Engineer: The site features a loop tyrosine with a phenylalanine right beside it. It belongs to our target, a TIGR03985 family CRISPR-associated protein from Cyanophyceae.

Target sequence: WGSDFYLPKALLILRFSPEFARRYVESTVRHPTFQPIAYERIPALVQRAVADAREREQILNIVRQRPTSDRYFRAWARVGDTNFTMRLRDWRPNGEVIAPLAYREQMAREAQAELQFYRPDLKLS

Starting minibinder: GITVRELFTPEIFDFVDDNLDFDEFFAAFERAIPDPAAARRFIRAVRRNGEETLMYYFYGFIQYHPRDADDAMSVLYDFYLRR

Modelled complex:
């Protein structure tokens, strides 16, 4: 275990509606490093945590399109952390991964694959 | 002393993001922790993975080094109090 907890982690930025966050996230998530972050502080966190400037701009464009009242949280996950990913899936469709973009894109691919099970009549590109 | 619950707050996370002098904190951390190898391993991990990881790896340190946890938390909290 000694070296394992220092293995690289991905910082995730998560978004929820105020009501969902209050009812289902703030009341159930107790991990000390899972913490809210104010909307206006998101740009500074993205600047520090996201090395690629194009990725930063894309993330901030997404954030600007969301209501300023939405609740944002920081969380950490190992690459391939199935336990944390299962938690994110449990919050669907009410939780959104904002960053990193690669994680966000994985969530989108999974949602599209699931849609195919229920609506095989839809064409997917 | 300060508890995990009292230290791991949005205000402390924001302070670490915005205002913490990491070099000064790491020096104080090394002085306060009796196990220099453990302290250096923590510092190295934060520097390698980015300063935004500090609170995450700090939580790991205090969980795996319980004899040092109170001293470690006091160091960080003292930086917050003198902000």
């Amino acid at each position: 275990w000694g070296s394992d907890f220092y293995l690289p982690k991905a910082l995730l930025i998560l978004r929820f509606s105020p009501e969902f966050a209050r009812r289902y996230v703030e009341s159930t998530v107790r991990h000390p490093t899972f913490q809210p972050i104010a909307y206006e502080r998101i740009p500074a966190l993205v600047q520090r945590a996201v090395a690629d400037a194009r990725e930063r701009e894309q993330i901030l464009n997404i954030v600007r399109q969301r209501p300023t009242s939405d609740r944002y949280f920081r969380a950490w996950a190992r690459v391939g952390d199935t336990n944390f990913t299962m938690r994110l899936r449990d919050w669907r469709p009410n939780g959104e991964v904002i960053a990193p973009l690669a994680y966000r894109e994985q969530m989108a691919r999974e949602a599209q694959a699931e849609l195919q099970f229920y609506r095989p009549d839809l064409k997917l590109s | 002393g300060i508890t995990v619950r009292e230290l791991f707050t949005p205000e402390i996370f924001d302070f670490v993001d915005d205002n913490l002098d990491f070099d000064e904190f790491f020096a104080a951390f090394e002085r306060a922790i009796p196990d220099p190898a453990a302290a250096r391993r923590f510092i190295r991990a934060v520097r390698r993975n980015g300063e935004e990881t500090l609170m995450y790896y700090f939580y790991g340190f205090i969980q795996y080094h319980p004899r040092d946890a109170d001293d470690a938390m006091s160091v960080l909290y003292d930086f917050y109090l003198r902000r």

How do they meet?

Analyst: The structures are modelled, so every binding effect is a prediction, not a measurement. Binder helices 3 and 4 meet that tyrosine, the target's Tyr6. Helix 1 and the preceding loop lie along target residues Pro32 to Pro36, with aspartates facing the target's Arg41 and Arg74.

Engineer: In the binder, tryptophan in place of Asp17 and isoleucine in place of Phe42: keep or toss, binding-wise?

Analyst: Toss; predicted binding worsens greatly. Asp17, in helix 1, normally pairs with the target's Arg74, while Phe42, in helix 3, rests on its Tyr6. The mutant has no reliable pose, so neither replacement can be singled out.

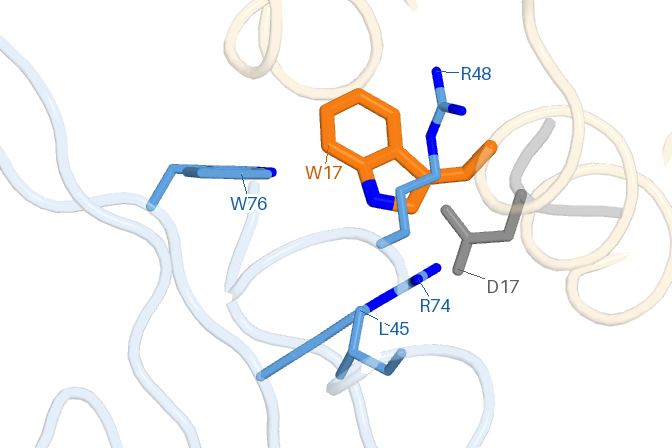
Tryptophan in place of Asp17 near target Arg48 and Arg74, with the old side chain gray, the new orange and target residues blue. These views use one predicted model apiece and draw its polar contacts as dashes; some don't hold up in repeat predictions, and the text doesn't count them.

Engineer: Will the target be bound less tightly with leucine in place of Phe13, phenylalanine in place of Arg41 and arginine in place of Tyr59?

Analyst: Yes, far less tightly, the prediction says, and placement becomes uncertain. The original Phe13 and Tyr59 both cover the target's Thr33, and binder Arg41 touches its Tyr6. Losing two rings around one threonine may be costly.

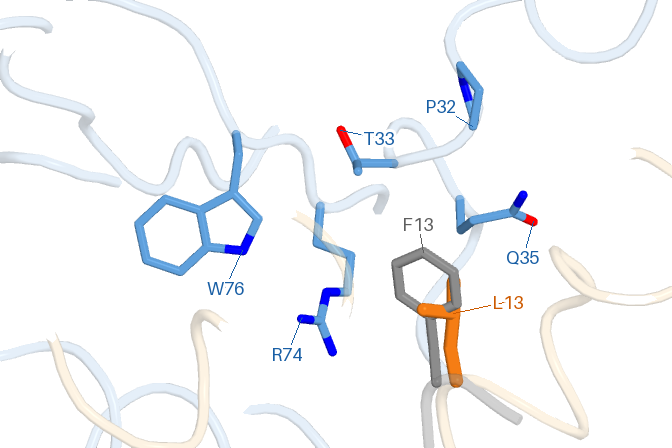
Leucine in place of Phe13, with target Thr33, Gln35 and Arg74.

Engineer: Say what isoleucine in place of Ala45, leucine in place of Tyr56 and glutamate in place of Tyr64 do to the interaction.

Analyst: Nothing notable; the modelled interaction holds, and the lead stays. Ile45 still touches the target's Tyr6, though Phe42 and Tyr57 leave it. Leu56 gives up target Thr33 and Glu64 target Trp1, while binder Phe61 gains target Phe5. Both replaced helix 4 tyrosines look dispensable here.

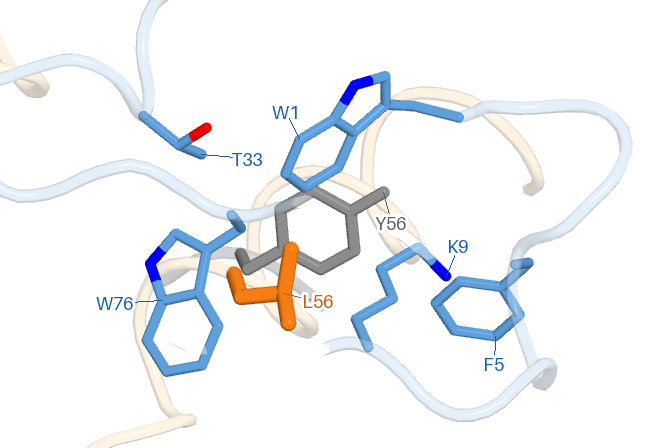
Leucine in place of Tyr56, with target Lys9, Thr33 and Trp76.

Engineer: Asparagine in place of Phe8, leucine in place of Ala45: keep or toss?

Analyst: Toss; computed binding falls sharply, with no dependable pose. The loop residue Phe8 normally covers the target's Pro32 and Thr33, which a small polar group would probably do poorly. Leucine might also crowd the target's Tyr6, although isoleucine was accommodated.

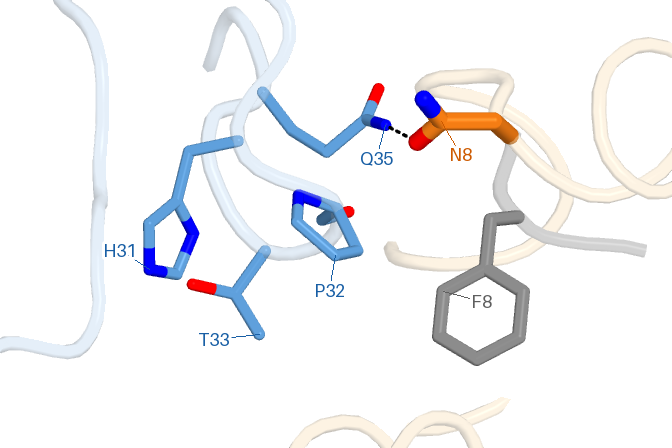
Asparagine in place of Phe8, with target Pro32, Thr33 and Gln35.

Engineer: Is binding weaker with valine in place of Phe13 and phenylalanine in place of Asp17?

Analyst: Yes, it is predicted to be much weaker. Phe17 spreads over the target's Leu45, Arg48, Arg74 and Trp76 but forfeits the Arg74 salt bridge. Val13 and Tyr59 both lose target Thr33. The added packing apparently cannot cover those losses.

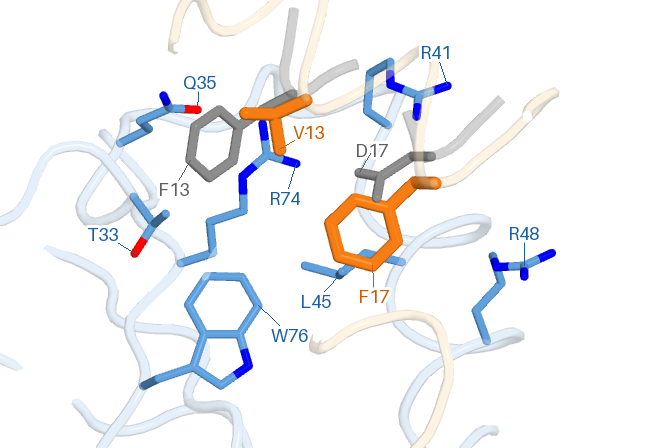
Phenylalanine in place of Asp17 and valine in place of Phe13, with target Thr33, Arg48 and Arg74.

Engineer: What do leucine in place of Phe42, histidine in place of Tyr56 and arginine in place of Tyr59 do?

Analyst: They loosen the predicted interaction greatly. Leu42 slips off the target's Tyr6, His56 loses its Thr33 and Arg59 its His31. Binder Tyr57 also drops its hydrogen bonds to the target backbone, so the damage is widely spread.

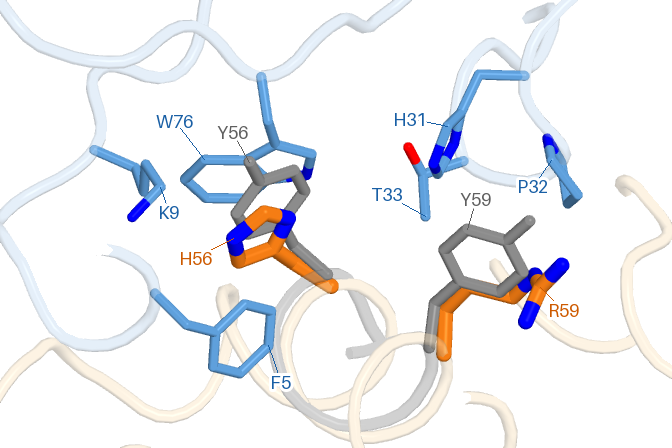
Histidine in place of Tyr56 and arginine in place of Tyr59, with target Lys9, His31 and Thr33.

Engineer: Asparagine in place of Asp14, aspartate in place of Tyr56, threonine in place of Gly60: keep or toss?

Analyst: Keep; predicted binding improves, and this becomes the current lead. Asp56 adds a salt bridge to the target's Lys9, and Thr60 packs against its Phe5 and Tyr6, where glycine offered almost nothing. These helix 4 gains plausibly outweigh Asn14's lost bridges to target Arg41 and Arg74, though none is tested alone.

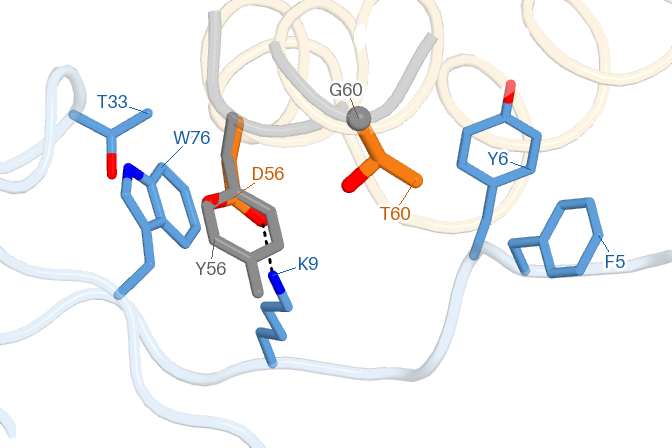
Aspartate in place of Tyr56 and threonine in place of Gly60, with target Phe5, Tyr6 and Lys9.

Engineer: Will the grip be looser with proline in place of Asp17 and alanine in place of Glu52?

Analyst: Yes, far looser in the prediction, with no trustworthy pose. Proline removes the acid facing the target's Arg74 and may distort helix 1. Alanine shortens a helix 4 side chain that lay against target Arg48 and Ala49.

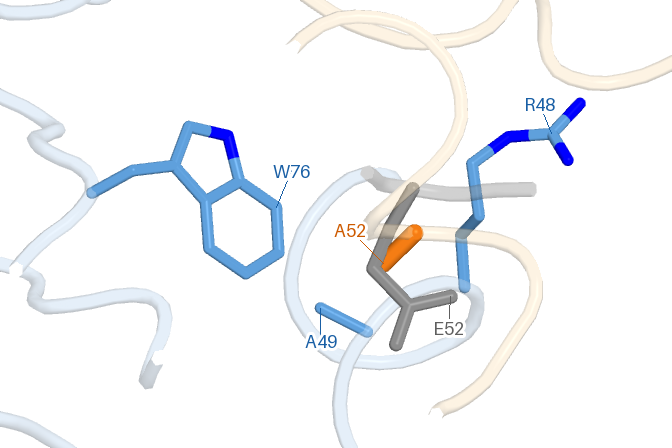
Alanine in place of Glu52, with target Arg48, Ala49 and Trp76.

Engineer: Describe the effect of arginine in place of Phe8, leucine in place of Phe42 and phenylalanine in place of Thr60.

Analyst: The computed interaction loosens drastically, and the pose is unresolved. Rings disappear from beside the target's Pro32 and Tyr6, while a new one may be too bulky where threonine met its Phe5. Any could be responsible.

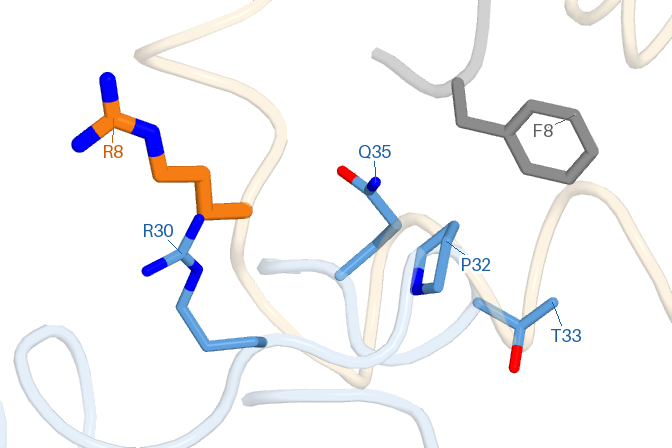
Arginine in place of Phe8, overlaid on the lead's pose, with target Pro32, Thr33 and Gln35.

Engineer: Arginine in place of Pro10, tyrosine in place of Phe13, serine in place of Glu51: keep or toss?

Analyst: Toss; predicted binding worsens. Arg10 retains the target's Pro36 and adds a backbone hydrogen bond to its Gln35. However, Tyr13 loses target Thr33, and Ser51 surrenders a salt bridge to target Arg48, which may matter more.

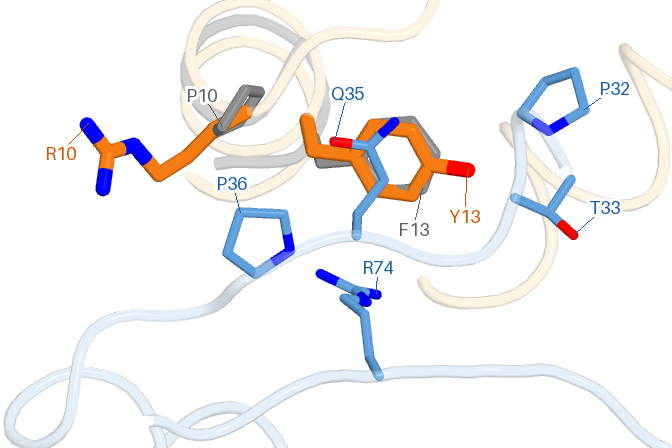
Tyrosine in place of Phe13 and arginine in place of Pro10, with target Thr33, Gln35 and Pro36.

Engineer: Is the target held less tightly with aspartate in place of Phe22 and methionine in place of His65?

Analyst: Yes, much less tightly by prediction, without a credible pose. The originals only graze the target's Arg48 and Tyr6, so contacts don't explain it. Perhaps Phe22, in helix 2, supports the binder's fold.

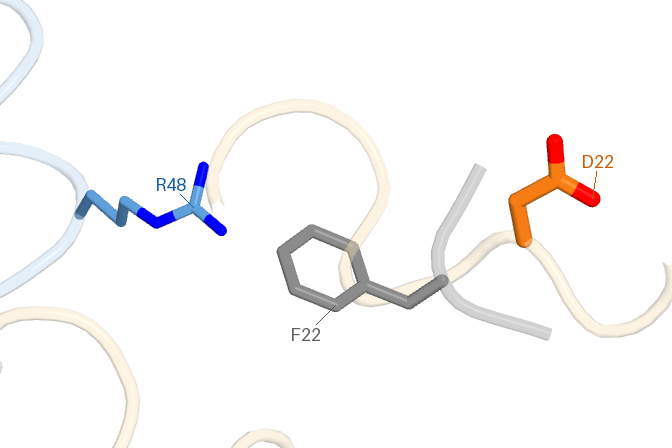
Aspartate in place of Phe22, overlaid on the lead's pose, with target Arg48.

Engineer: Say what glutamine in place of Thr53 and leucine in place of Tyr57 do.

Analyst: They tighten the predicted interaction, giving a new lead that carries both forward. Gln53 lies against the target's Trp76, which the shorter threonine hardly reached. Leu57 keeps packing on target Tyr6 but loses the hydrogen bond to target Leu7, while binder Arg48 gains one to Tyr6's backbone. The pair shares the credit.

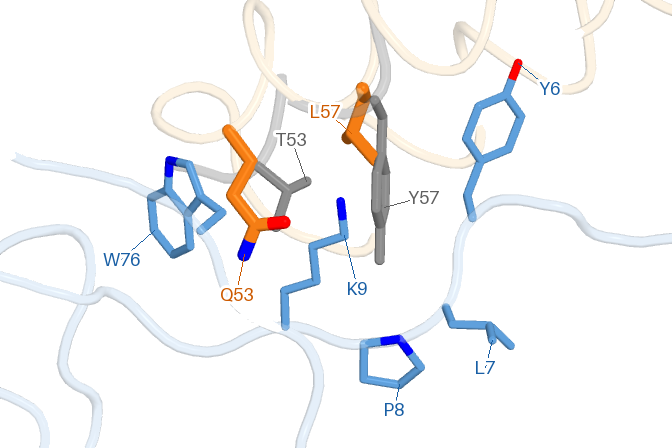
Leucine in place of Tyr57 and glutamine in place of Thr53, with target Tyr6, Leu7 and Trp76.

Engineer: Valine in place of Thr9, arginine in place of Glu52: keep or toss?

Analyst: Toss; modelled binding worsens. Position 9 stays peripheral. Arg52 hydrogen-bonds to the backbone of the target's Arg48 but leaves its Trp76, and binder Asp17 loses a salt bridge to that arginine. A positive charge probably sits badly there.

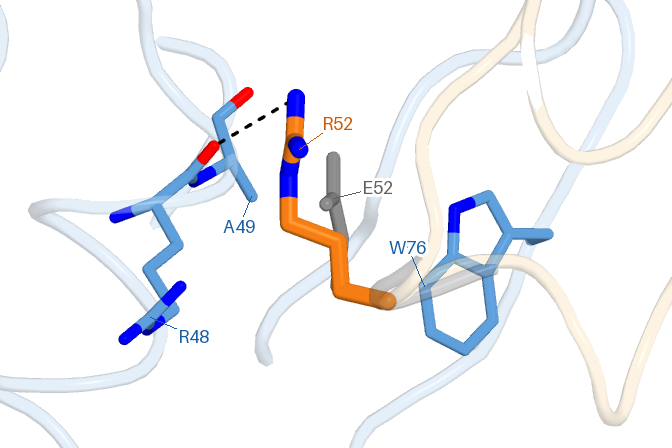
Arginine in place of Glu52, with target Arg48, Ala49 and Trp76.

Engineer: Does binding weaken with methionine in place of Phe8 and lysine in place of Glu52?

Analyst: Yes, it is expected to weaken. Met8 keeps the target's Pro32 but misses its Thr33, and Lys52 merely brushes target Arg48 and Trp76. Binder Asn49 gains a hydrogen bond to target Tyr6's backbone, apparently too little compensation.

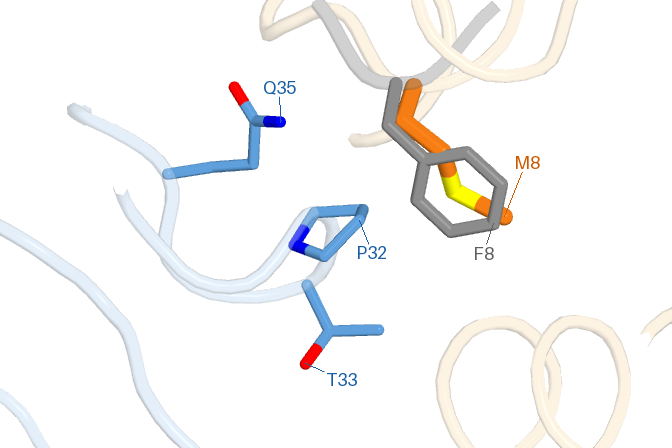
Methionine in place of Phe8, with target Pro32, Thr33 and Gln35.

Engineer: What comes of asparagine in place of Asp18 and glutamine in place of Phe42?

Analyst: The predicted interaction loosens severely, leaving no convincing pose. Asparagine cannot keep helix 1's salt bridge to the target's Arg41, and glutamine puts a polar group where a ring met its Tyr6. Either could hurt.

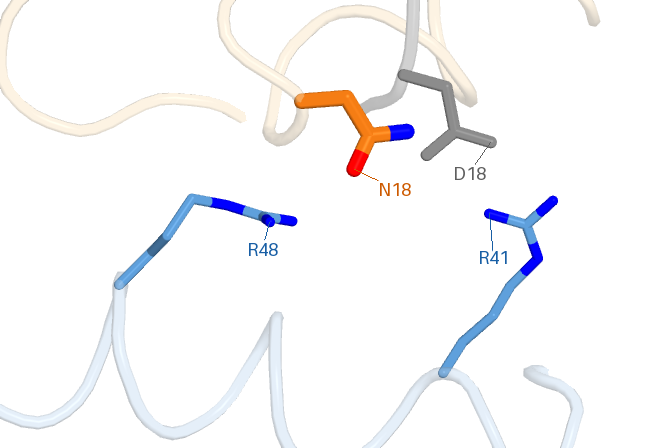
Asparagine in place of Asp18, overlaid on the lead's pose, with target Arg41 and Arg48.

Engineer: Glutamine in place of Phe13, leucine in place of Phe42, arginine in place of Asn49: keep or toss?

Analyst: Toss; computed binding is far worse and the pose uncertain. Asn49 scarcely meets the target, whereas the phenylalanines cover its Thr33 and Tyr6, making them likelier suspects. Every mutant replacing Phe42 so far fares badly, though always alongside other replacements.

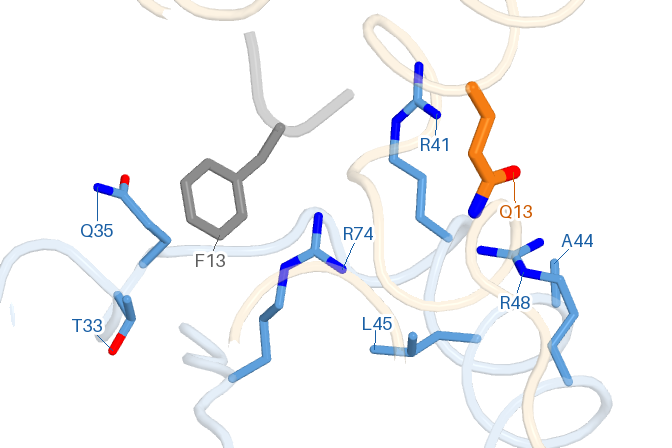
Glutamine in place of Phe13, overlaid on the lead's pose, with target Thr33, Gln35 and Arg74.

Engineer: Will the target be bound less tightly with tyrosine in place of both Phe8 and Phe13, and glutamate in place of Asp56?

Analyst: No, about equally tightly in the prediction, so the lead stands. Tyr8 preserves phenylalanine's contacts. Tyr13 loses the target's Thr33, but the longer Glu56 hydrogen-bonds to it while still pairing with target Lys9, possibly offsetting that loss.

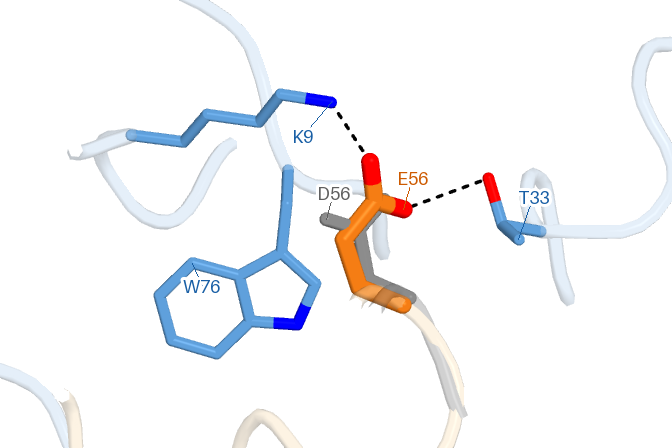
Glutamate in place of Asp56, with target Lys9, Thr33 and Trp76.

Engineer: Say what tyrosine in place of Phe13, glutamine in place of Asp18 and glutamate in place of Thr60 do.

Analyst: They loosen the modelled interaction. Glu60 gains a salt bridge to the target's Lys9 but leaves its Phe5, and Gln18 reduces the bridge with target Arg41 to a hydrogen bond. Binder residues 8 and 13 lose target Thr33, Asp17 its Arg74 bridge, and Phe42 target Tyr6, despite small gains along helix 4.

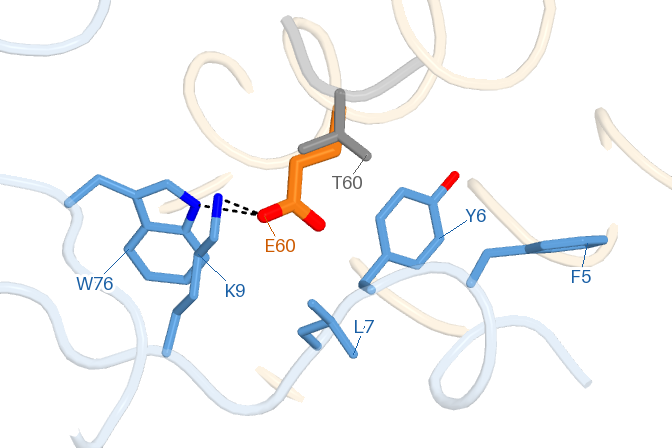
Glutamate in place of Thr60, with target Phe5, Tyr6 and Lys9.

Engineer: Methionine in place of Phe8, leucine in place of Phe13, glutamate in place of Thr60: keep or toss?

Analyst: Toss; predicted binding worsens greatly. Glu60 bridges to the target's Lys9 and Arg78 while keeping its Phe5 and Tyr6. Yet Met8 and Leu13 both lose target Thr33, suggesting that extra charge pairs cannot substitute for those rings.

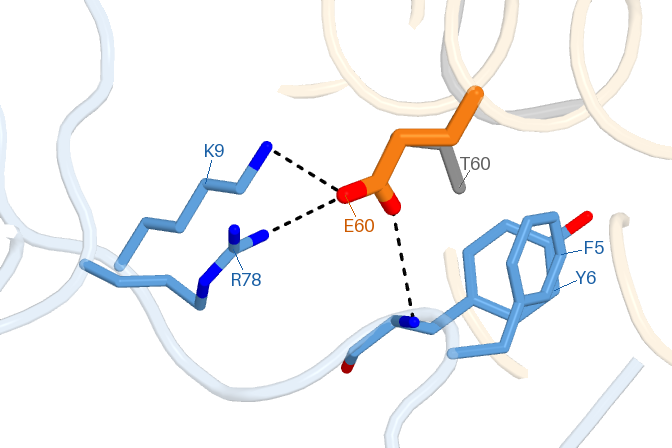
Glutamate in place of Thr60, with target Phe5, Tyr6, Lys9 and Arg78.

Engineer: Which design comes out best?

Analyst: The current lead, carrying Asn14, Gln53, Asp56, Leu57 and Thr60. It has a confidently modelled interface and is predicted to bind far better than the start.

Final sequence: GITVRELFTPEIFNFVDDNLDFDEFFAAFERAIPDPAAARRFIRAVRRNGEEQLMDLFYTFIQYHPRDADDAMSVLYDFYLRR

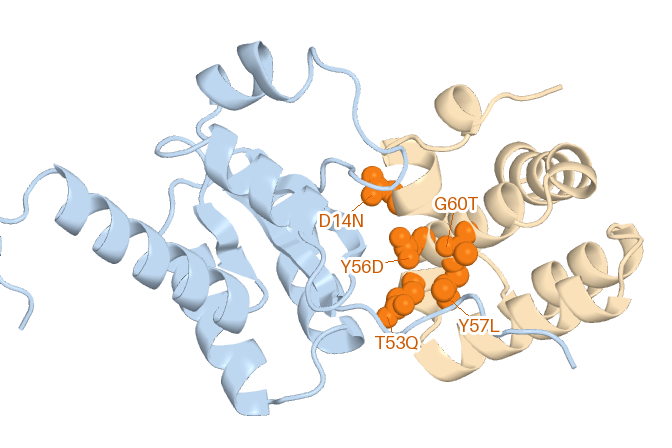
The final complex, target pale blue and binder pale orange, with side chains that differ from the start as orange spheres.

Engineer: So what does this target want from a binder?

Analyst: The predictions favor aromatic rings at binder positions 8, 13 and 59 around the target's Pro32 and Thr33, and Phe42 against its Tyr6. They favor acids at 17 and 18 for the target's Arg41, Arg48 and Arg74, glutamate at 52 beside its Arg48, and an acid at 56 for its Lys9. Along helix 4, moderate sizes suit: Gln53 on the target's Trp76, Leu57 on its Tyr6, and Thr60 on its Phe5 and Tyr6.

They disfavor trading those rings for nonaromatic side chains, removing the acids at 17 and 18, or putting a positive charge at 52. Since the replacements come in groups, each preference is an inference.